Designing a minibinder against a GCN5 family acetyltransferase

The binder covers a broad surface of its target, a GCN5 family acetyltransferase. At one side lies a helix bearing acidic and hydrophobic side chains, in the middle a set of strands bordered by aromatic residues, and beyond them a charged loop. The 66-residue minibinder meets this surface with three helices and a C-terminal loop.

Target sequence: MIRLFRESDMDSVLDIWLRASIKAHDFVEKEFWQSHVKDMREVYIPGSETYVLEDNNQVLGFFSLYENTLAALFVDPDHQGKGIGTRLMDKAKSLRRKIDLCVYSENTTALGFYVKCGFTAKKERPEPHTGHRETLMEYTGAASPLSQS

Starting binder: GVEDMSFEELLEYTKSLYRAIKKDPGNEELKEEYKRAVKELFRILASEEGRKYRRAYPGFFSHLYQ

Structure prediction before any mutation:
Amino acid sequence: MIRLFRESDMDSVLDIWLRASIKAHDFVEKEFWQSHVKDMREVYIPGSETYVLEDNNQVLGFFSLYENTLAALFVDPDHQGKGIGTRLMDKAKSLRRKIDLCVYSENTTALGFYVKCGFTAKKERPEPHTGHRETLMEYTGAASPLSQS
Amino acid sequence: GVEDMSFEELLEYTKSLYRAIKKDPGNEELKEEYKRAVKELFRILASEEGRKYRRAYPGFFSHLYQ
């Protein structure tokens, strides 16, 4: 079941975010991610429109929207490869006809996932302070056929 | 106002509002100020200027492994 985030989900959401971030960035010390949990708890999650996928009273993934930006999409590393990310993305698409996002170009798994979800890479460029490359991607859903007739 | 704060000042201000709301959850003025602070913070993060902050403050606008 996909539903709106509630405060009781916070620890589960942060645990998923932390474990997924550490797994995806083995070139970054885990203490870096740990040091930013408070920003996630106090600003990013409460400040956005967040949905969770829950199964048997367990949160397995979440996404966060701010305006038309998909600011976060994460799946519990122990439950990846089971279509959870696609289900979360389908929910996000139901809430927004246009979605943009930005992803590290080095994260080829995420890039592949978003391409599979119908996103198109629009721009890739070095980040100005570190030189790591980032890719801006966009999705536009079909217009409602009834609005034309 | 929040428009005049540096990113780091705004981030700490926003967190202080979050904590104040937890102590006084019926305070609608705090909730509205939090929303204003978040809106400005996210505007910066979505901008070209904000690209440097997205890498330094992970968790938003840097989509990670699915």

All structures and effects on binding described here are computed predictions, not laboratory measurements. Each variant mutates the current lead, the best binder so far, which at first is the starting design.

1. All told, the T14I+Y34W variant is predicted to bind more weakly. In the binder's first helix, I14 rests on target V43 just as threonine does. In the second, W34 lies against target P46 and G47 but lacks the tyrosine's hydrogen bond to the E42 backbone. Binder R19 also stops packing against E42. Neither mutation can be blamed alone.

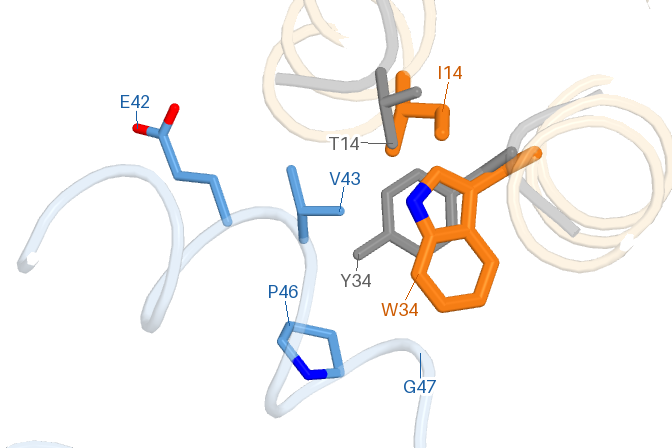
T14I and Y34W near target E42, V43, P46 and G47, with old side chains gray, new ones orange and target residues blue. Each close-up shows one of several predicted models, with close polar atoms joined by dashes; the discussion ignores those that don't recur across predictions.

2. Engineered into the current lead, R19N+P58I loosens predicted binding. Neutral N19 offers target E42 a hydrogen bond in place of a salt bridge. In the binder's loop, P58 sits against target F32, W33 and H36, whereas I58 meets F32, Y104 and E127 in a shifted pose. Losing either the charge pair or proline's rigidity could account for the decline.

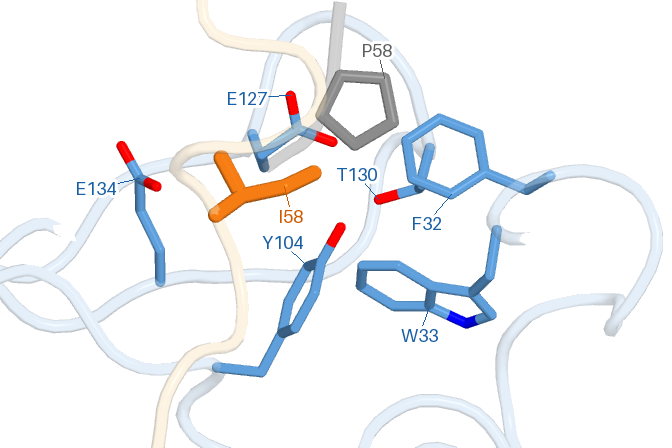
P58I near target F32, W33, Y104 and E127, with the old binder overlaid on the new pose.

3. R19A+F60Y+F61M in the binder gives a far poorer predicted partner for the target. A19 makes no lasting contact. F60 nestles among target Y44, S48, S64, A71 and A72, but Y60 keeps only A71, perhaps because the site accommodates a hydroxyl poorly. M61 moves to target W33, abandoning T69 and a backbone hydrogen bond with A71.

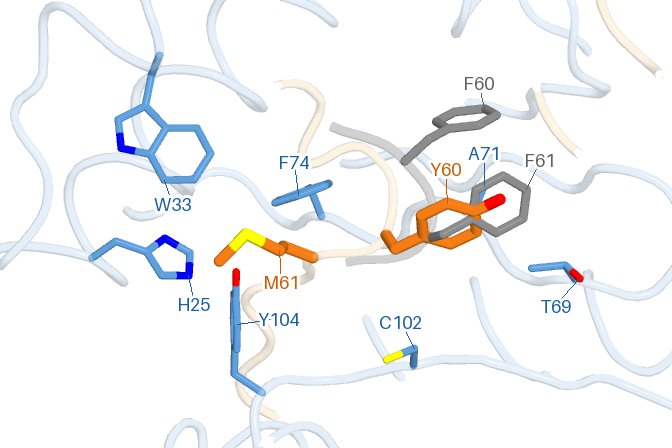
F60Y and F61M near target W33, T69, A71 and F74.

4. The K15L+R19F+L45I mutant looks like a large step backward in the prediction. In the lead, K15 and R19 form salt bridges with target D39 and E42, and L45 leans on target Y44. The variant cannot be placed reliably, so its contacts are unknown. Presenting hydrophobic groups to two carboxylates is a plausible cause.

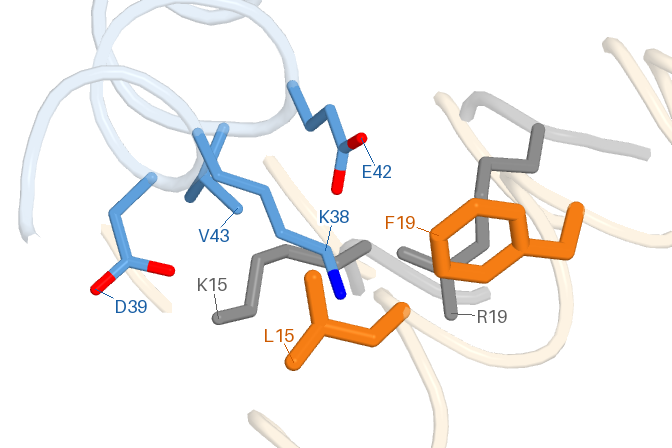
K15L and R19F near target K38, D39, E42 and V43.

5. K22R+R51Q+R55E leaves predicted binding about equally good, and the lead stays. R22 preserves the salt bridge to target E7. In the third helix, Q51 gives up a salt bridge to target E134 but escapes the like charge of R125, and its hydrogen bond moves from the P126 backbone to that of H132. E55 trades packing on target Y104 and E127 for a hydrogen bond to T130. Gains and losses may cancel.

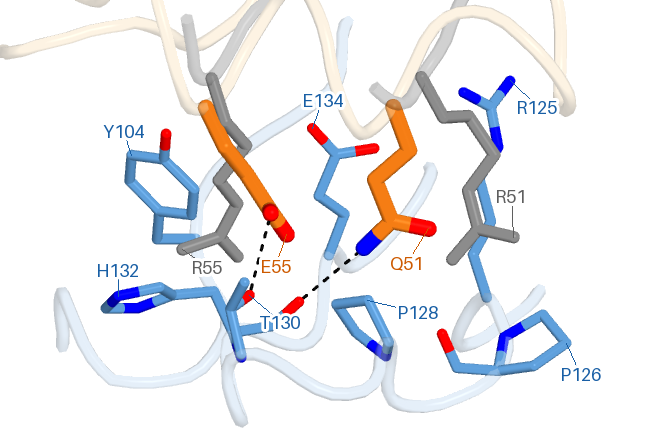
R51Q and R55E near target Y104, R125, T130, H132 and E134.

6. Applied to this binder, Y18W+Y34N+V38I is predicted to be highly detrimental. The original three residues together cover target E42, P46 and G47, and without them no dependable binding arrangement emerges. Enlarging two side chains while shrinking the third probably spoils the fit around the end of this target helix.

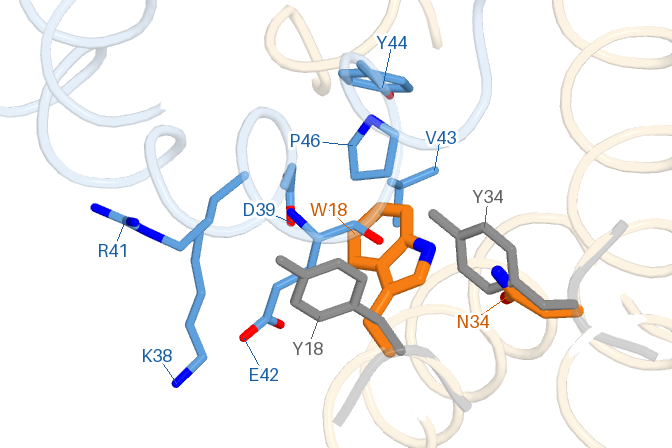
Y18W and Y34N near target E42, V43 and P46, with the variant overlaid on the earlier pose.

7. All told, the L41V+F61V variant binds no differently in the prediction and is not kept. V41 settles against target V43, which leucine only grazes. V61 loses the ring's packing on target T69 and the backbone hydrogen bond with A71, merely brushing A71 and C102. The ring may therefore be dispensable, unless V41 compensates.

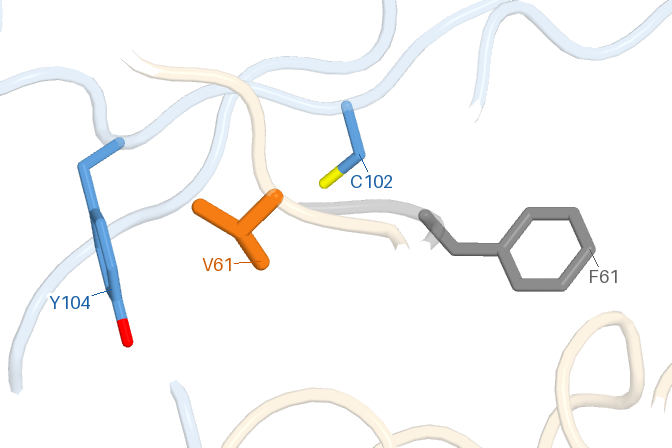
F61V near target C102 and Y104, with the old binder overlaid on the new pose.

8. Introduced into the current lead, R51H+P58R loosens modelled binding. H51 retains none of arginine's contacts with target R125, P126, P128 and E134. R58 leaves the target's aromatic F32, W33 and H36 for C102. This second decline with proline replaced suggests that it helps shape the loop, although neither variant isolates it.

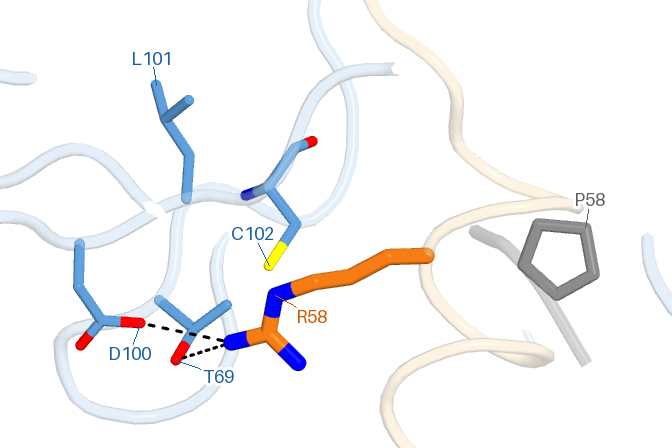
P58R near target T69, D100, L101 and C102, with the old binder overlaid on the new pose.

9. H63T+L64E is predicted to make a better binder than the current lead. Where H63 only rests on target C102, the compact T63 fits against L70, A72 and Y114, hydrogen bonds to the C102 backbone and uses its own backbone to bond with Y114. L64 hardly reaches the target, but E64 lies along H25, V103 and Y104 and hydrogen bonds to N107 and the Y104 backbone. Satisfying these polar groups probably anchors the loop. Both mutations are carried forward.

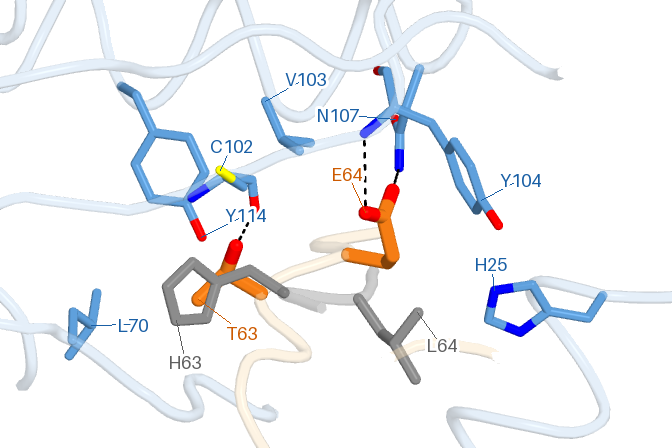
H63T and L64E near target H25, L70, C102, Y104, N107 and Y114.

10. The R51D+F60L mutant looks like a step backward in computed binding. D51 replaces a salt bridge to target E134 with a negative charge close to both E127 and E134, where repulsion is likely. In this lead F60 touches target Y44, S48, Y66 and A71, while the smaller leucine reaches only Y44. Either change could be costly.

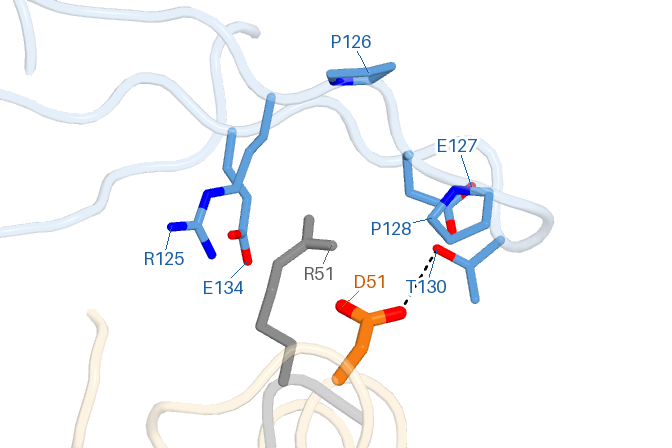
R51D near target R125, E127 and E134.

11. F60P+F61A leaves the design a weaker predicted binder. The pose shifts, and P60 vacates the site beside target Y44 to skim H25, F74, C102 and V103. A61 meets target Y114 instead of pairing with the A71 backbone. Since variant 7 tolerates a smaller residue at 61, the change at 60 is the likelier cause.

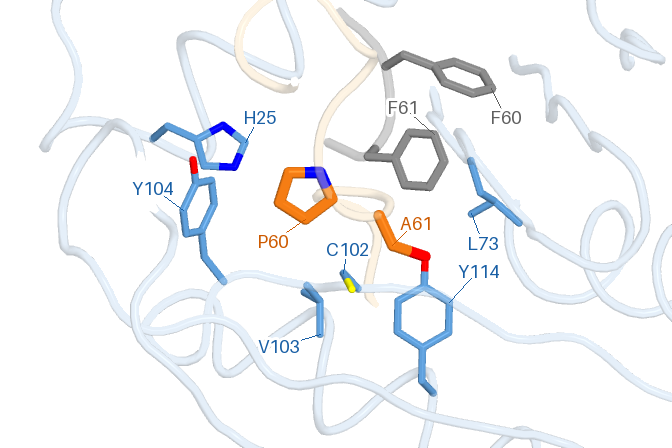
F60P and F61A near target H25, C102, V103 and Y114, with the old binder overlaid on the new pose.

12. Applied to the lead, F7Y+Y18R is predicted to be severely detrimental, and the variant finds no convincing placement. F7 has only a glancing contact with target Y44, whereas Y18 lies against E42 and P46. Arginine might seem suited to a nearby glutamate, but it probably cannot reproduce the ring's packing on proline.

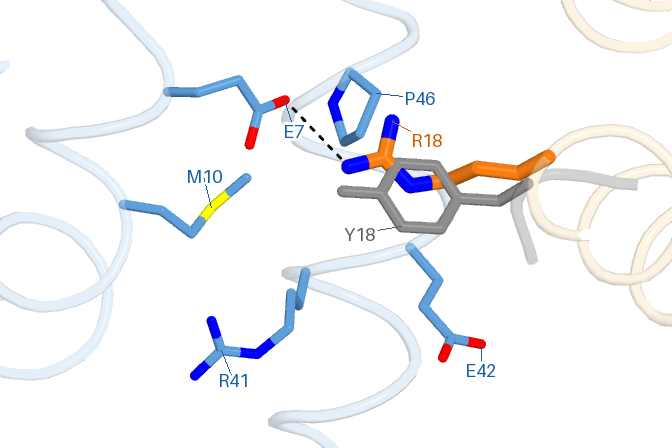
Y18R near target E7, R41, E42 and P46.

13. All told, the Y34F+R55K variant is expected to bind far more weakly. F34 exchanges the hydrogen bond to the target's E42 backbone for packing on P46 and G47. K55 loses arginine's contacts with target Y104 and moves its salt bridge from E134 to E127. Binder Y57 also loses a backbone hydrogen bond to target Y44. These exchanges do not clearly explain so large a drop.

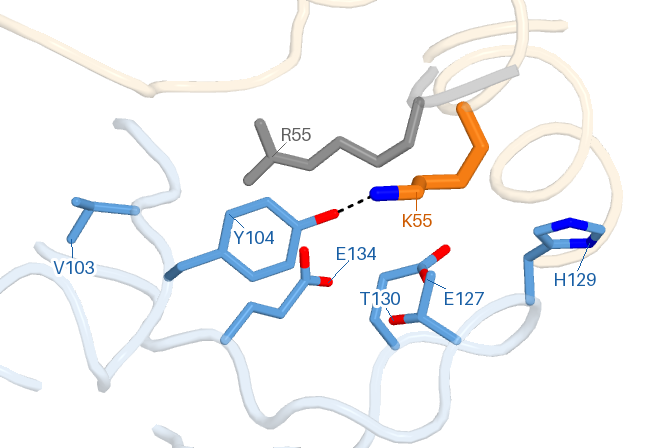
R55K near target Y104, E127, H129 and E134.

14. Engineered into the current lead, F42L+E64D greatly loosens predicted binding. L42 keeps target G47 and Y66 but no longer reaches Y44 or S48. D64, one methylene shorter than glutamate, holds the hydrogen bond to target N107 while losing H25, V103 and Y104. Binder K15 and Y18 also shed some packing. Reach seems to matter at one or both mutated positions.

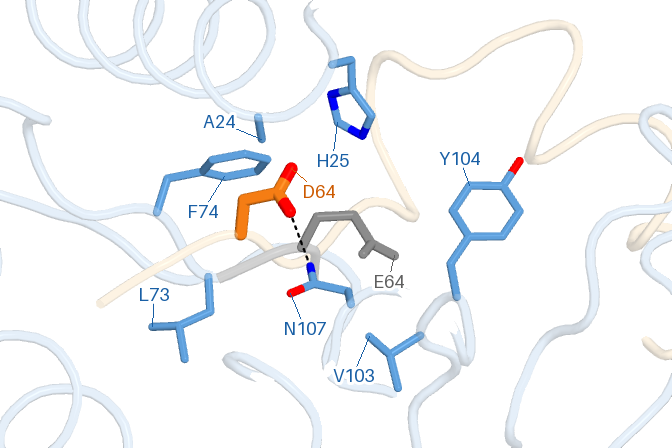
E64D near target H25, V103, Y104 and N107.

15. K15N+P58Y+Y65K is predicted to make a poorer binder than the current lead. N15 substitutes hydrogen bonds to target D39 and E42 for the D39 salt bridge. The pose changes, with Y58 on target Y66, away from F32, W33 and H36. Y65 fits against target V75, G85, A110 and F113, a largely nonpolar patch that charged K65 abandons. All three losses may contribute.

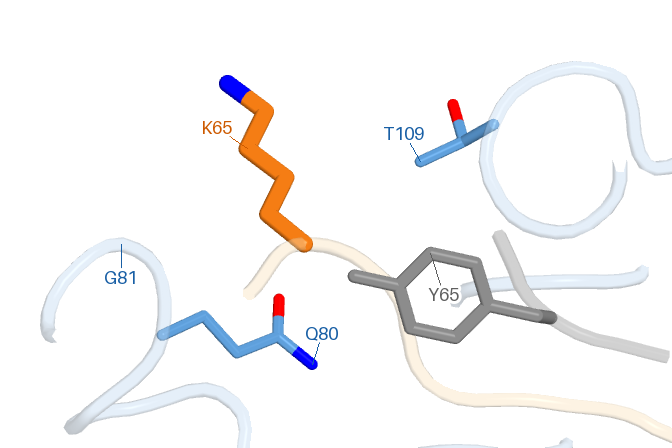
Y65K near target Q80, G81 and T109, with the old binder overlaid on the new pose.

16. The Y34R+V38G mutant looks like a major step backward in the prediction, with no trustworthy pose. In the lead, Y34 bonds to the target's E42 backbone and V38 covers G47. Glycine removes that cover and may destabilize the binder's second helix, while arginine brings charge toward the nonpolar ring of target P46.

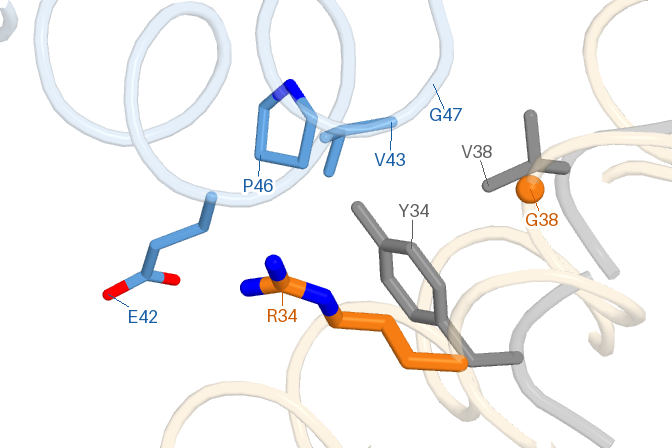
Y34R and V38G near target E42, V43, P46 and G47.

17. Y34F+R51A+S62T leaves the design a stronger predicted binder, and all three mutations are kept. F34 lies on target P46 and G47. A51 forfeits the salt bridge to target E134 but removes a positive charge beside R125, which now hydrogen bonds to the backbone of binder A46. T62 packs against target V103 and Y104, replacing serine's contacts with A71 and F74. Charge relief and new packing may both help. Y34F also occurs in variant 13, so its accompanying mutations appear to decide the outcome.

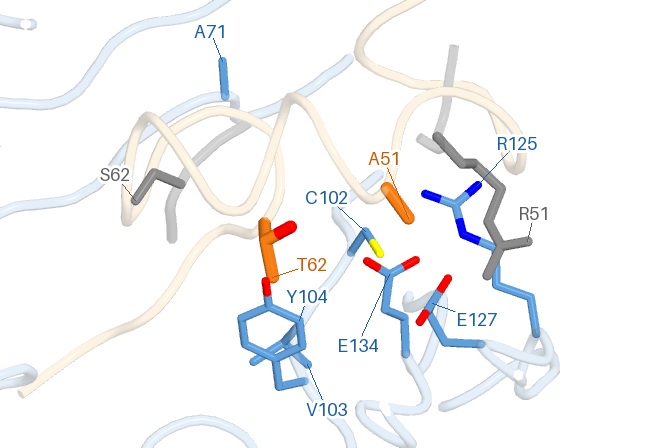
R51A and S62T near target A71, V103, Y104, R125 and E134.

18. Applied to this new lead, R54L+F61M is predicted to be strongly detrimental. L54 avoids the like charge of target R125 but breaks the binder's remaining salt bridge to E134. M61 touches target A71 and C102 without the backbone hydrogen bond to A71, and the pose shifts. Given the tolerance at 61 in variant 7, the lost salt bridge is a reasonable suspect, though methionine may itself fit badly.

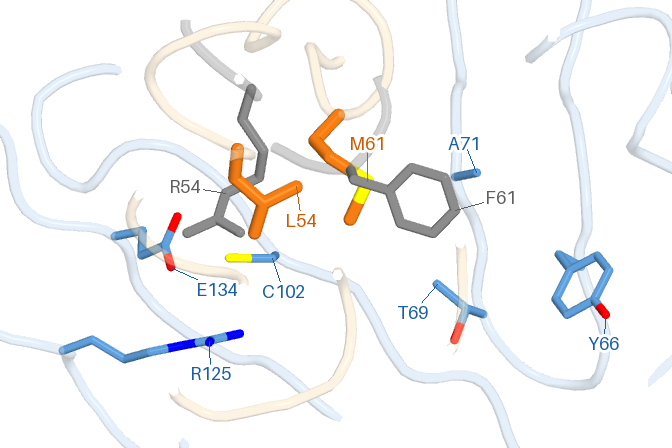
R54L and F61M near target T69, A71, C102, R125 and E134.

The best design is variant 17, which carries Y34F+R51A+S62T+H63T+L64E. It is predicted to bind far better than the starting design, and its interface is modelled with confidence.

Final binder: GVEDMSFEELLEYTKSLYRAIKKDPGNEELKEEFKRAVKELFRILASEEGAKYRRAYPGFFTTEYQ

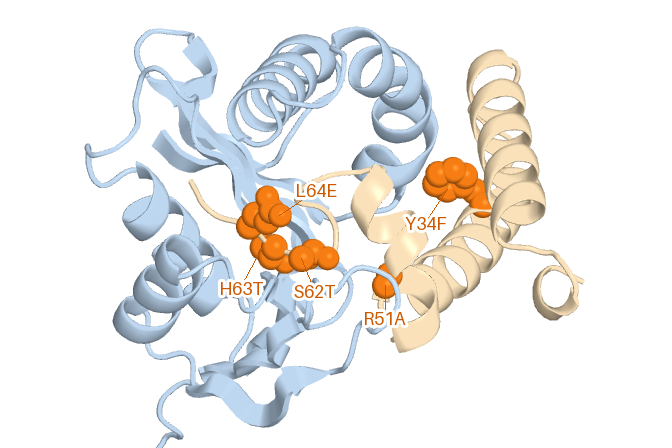
The final complex, with the target pale blue, the binder pale orange and side chains that differ from the start as orange spheres.

Because every variant combines mutations, the target's preferences at single positions are inferences. Along its acidic helix, the predictions favor positive binder residues, K15 and R19, opposite D39 and E42. Beside them they favor close packing: binder Y18, F34, V38 and F42 cover the target from E42 to G47. Variants that resize these four side chains or give them a charge all fare worse.

At the target's charged loop and adjoining strand, the predictions favor keeping a salt bridge to E134, supplied by binder R54, with a small neutral residue at binder position 51 near target R125. An acid at 51 is best avoided.

Across the central strands, they favor a binder loop with proline at 58, phenylalanine at 60 against target Y44 and A71, and tyrosine at 65 against target A110 and F113. Between these, threonines at 62 and 63 supply compact packing, with 63 also bonding to the target backbone, and glutamate at 64 reaches target Y104. Binder position 61 appears to tolerate valine, but the predictions discourage replacing P58 or F60, or shortening E64.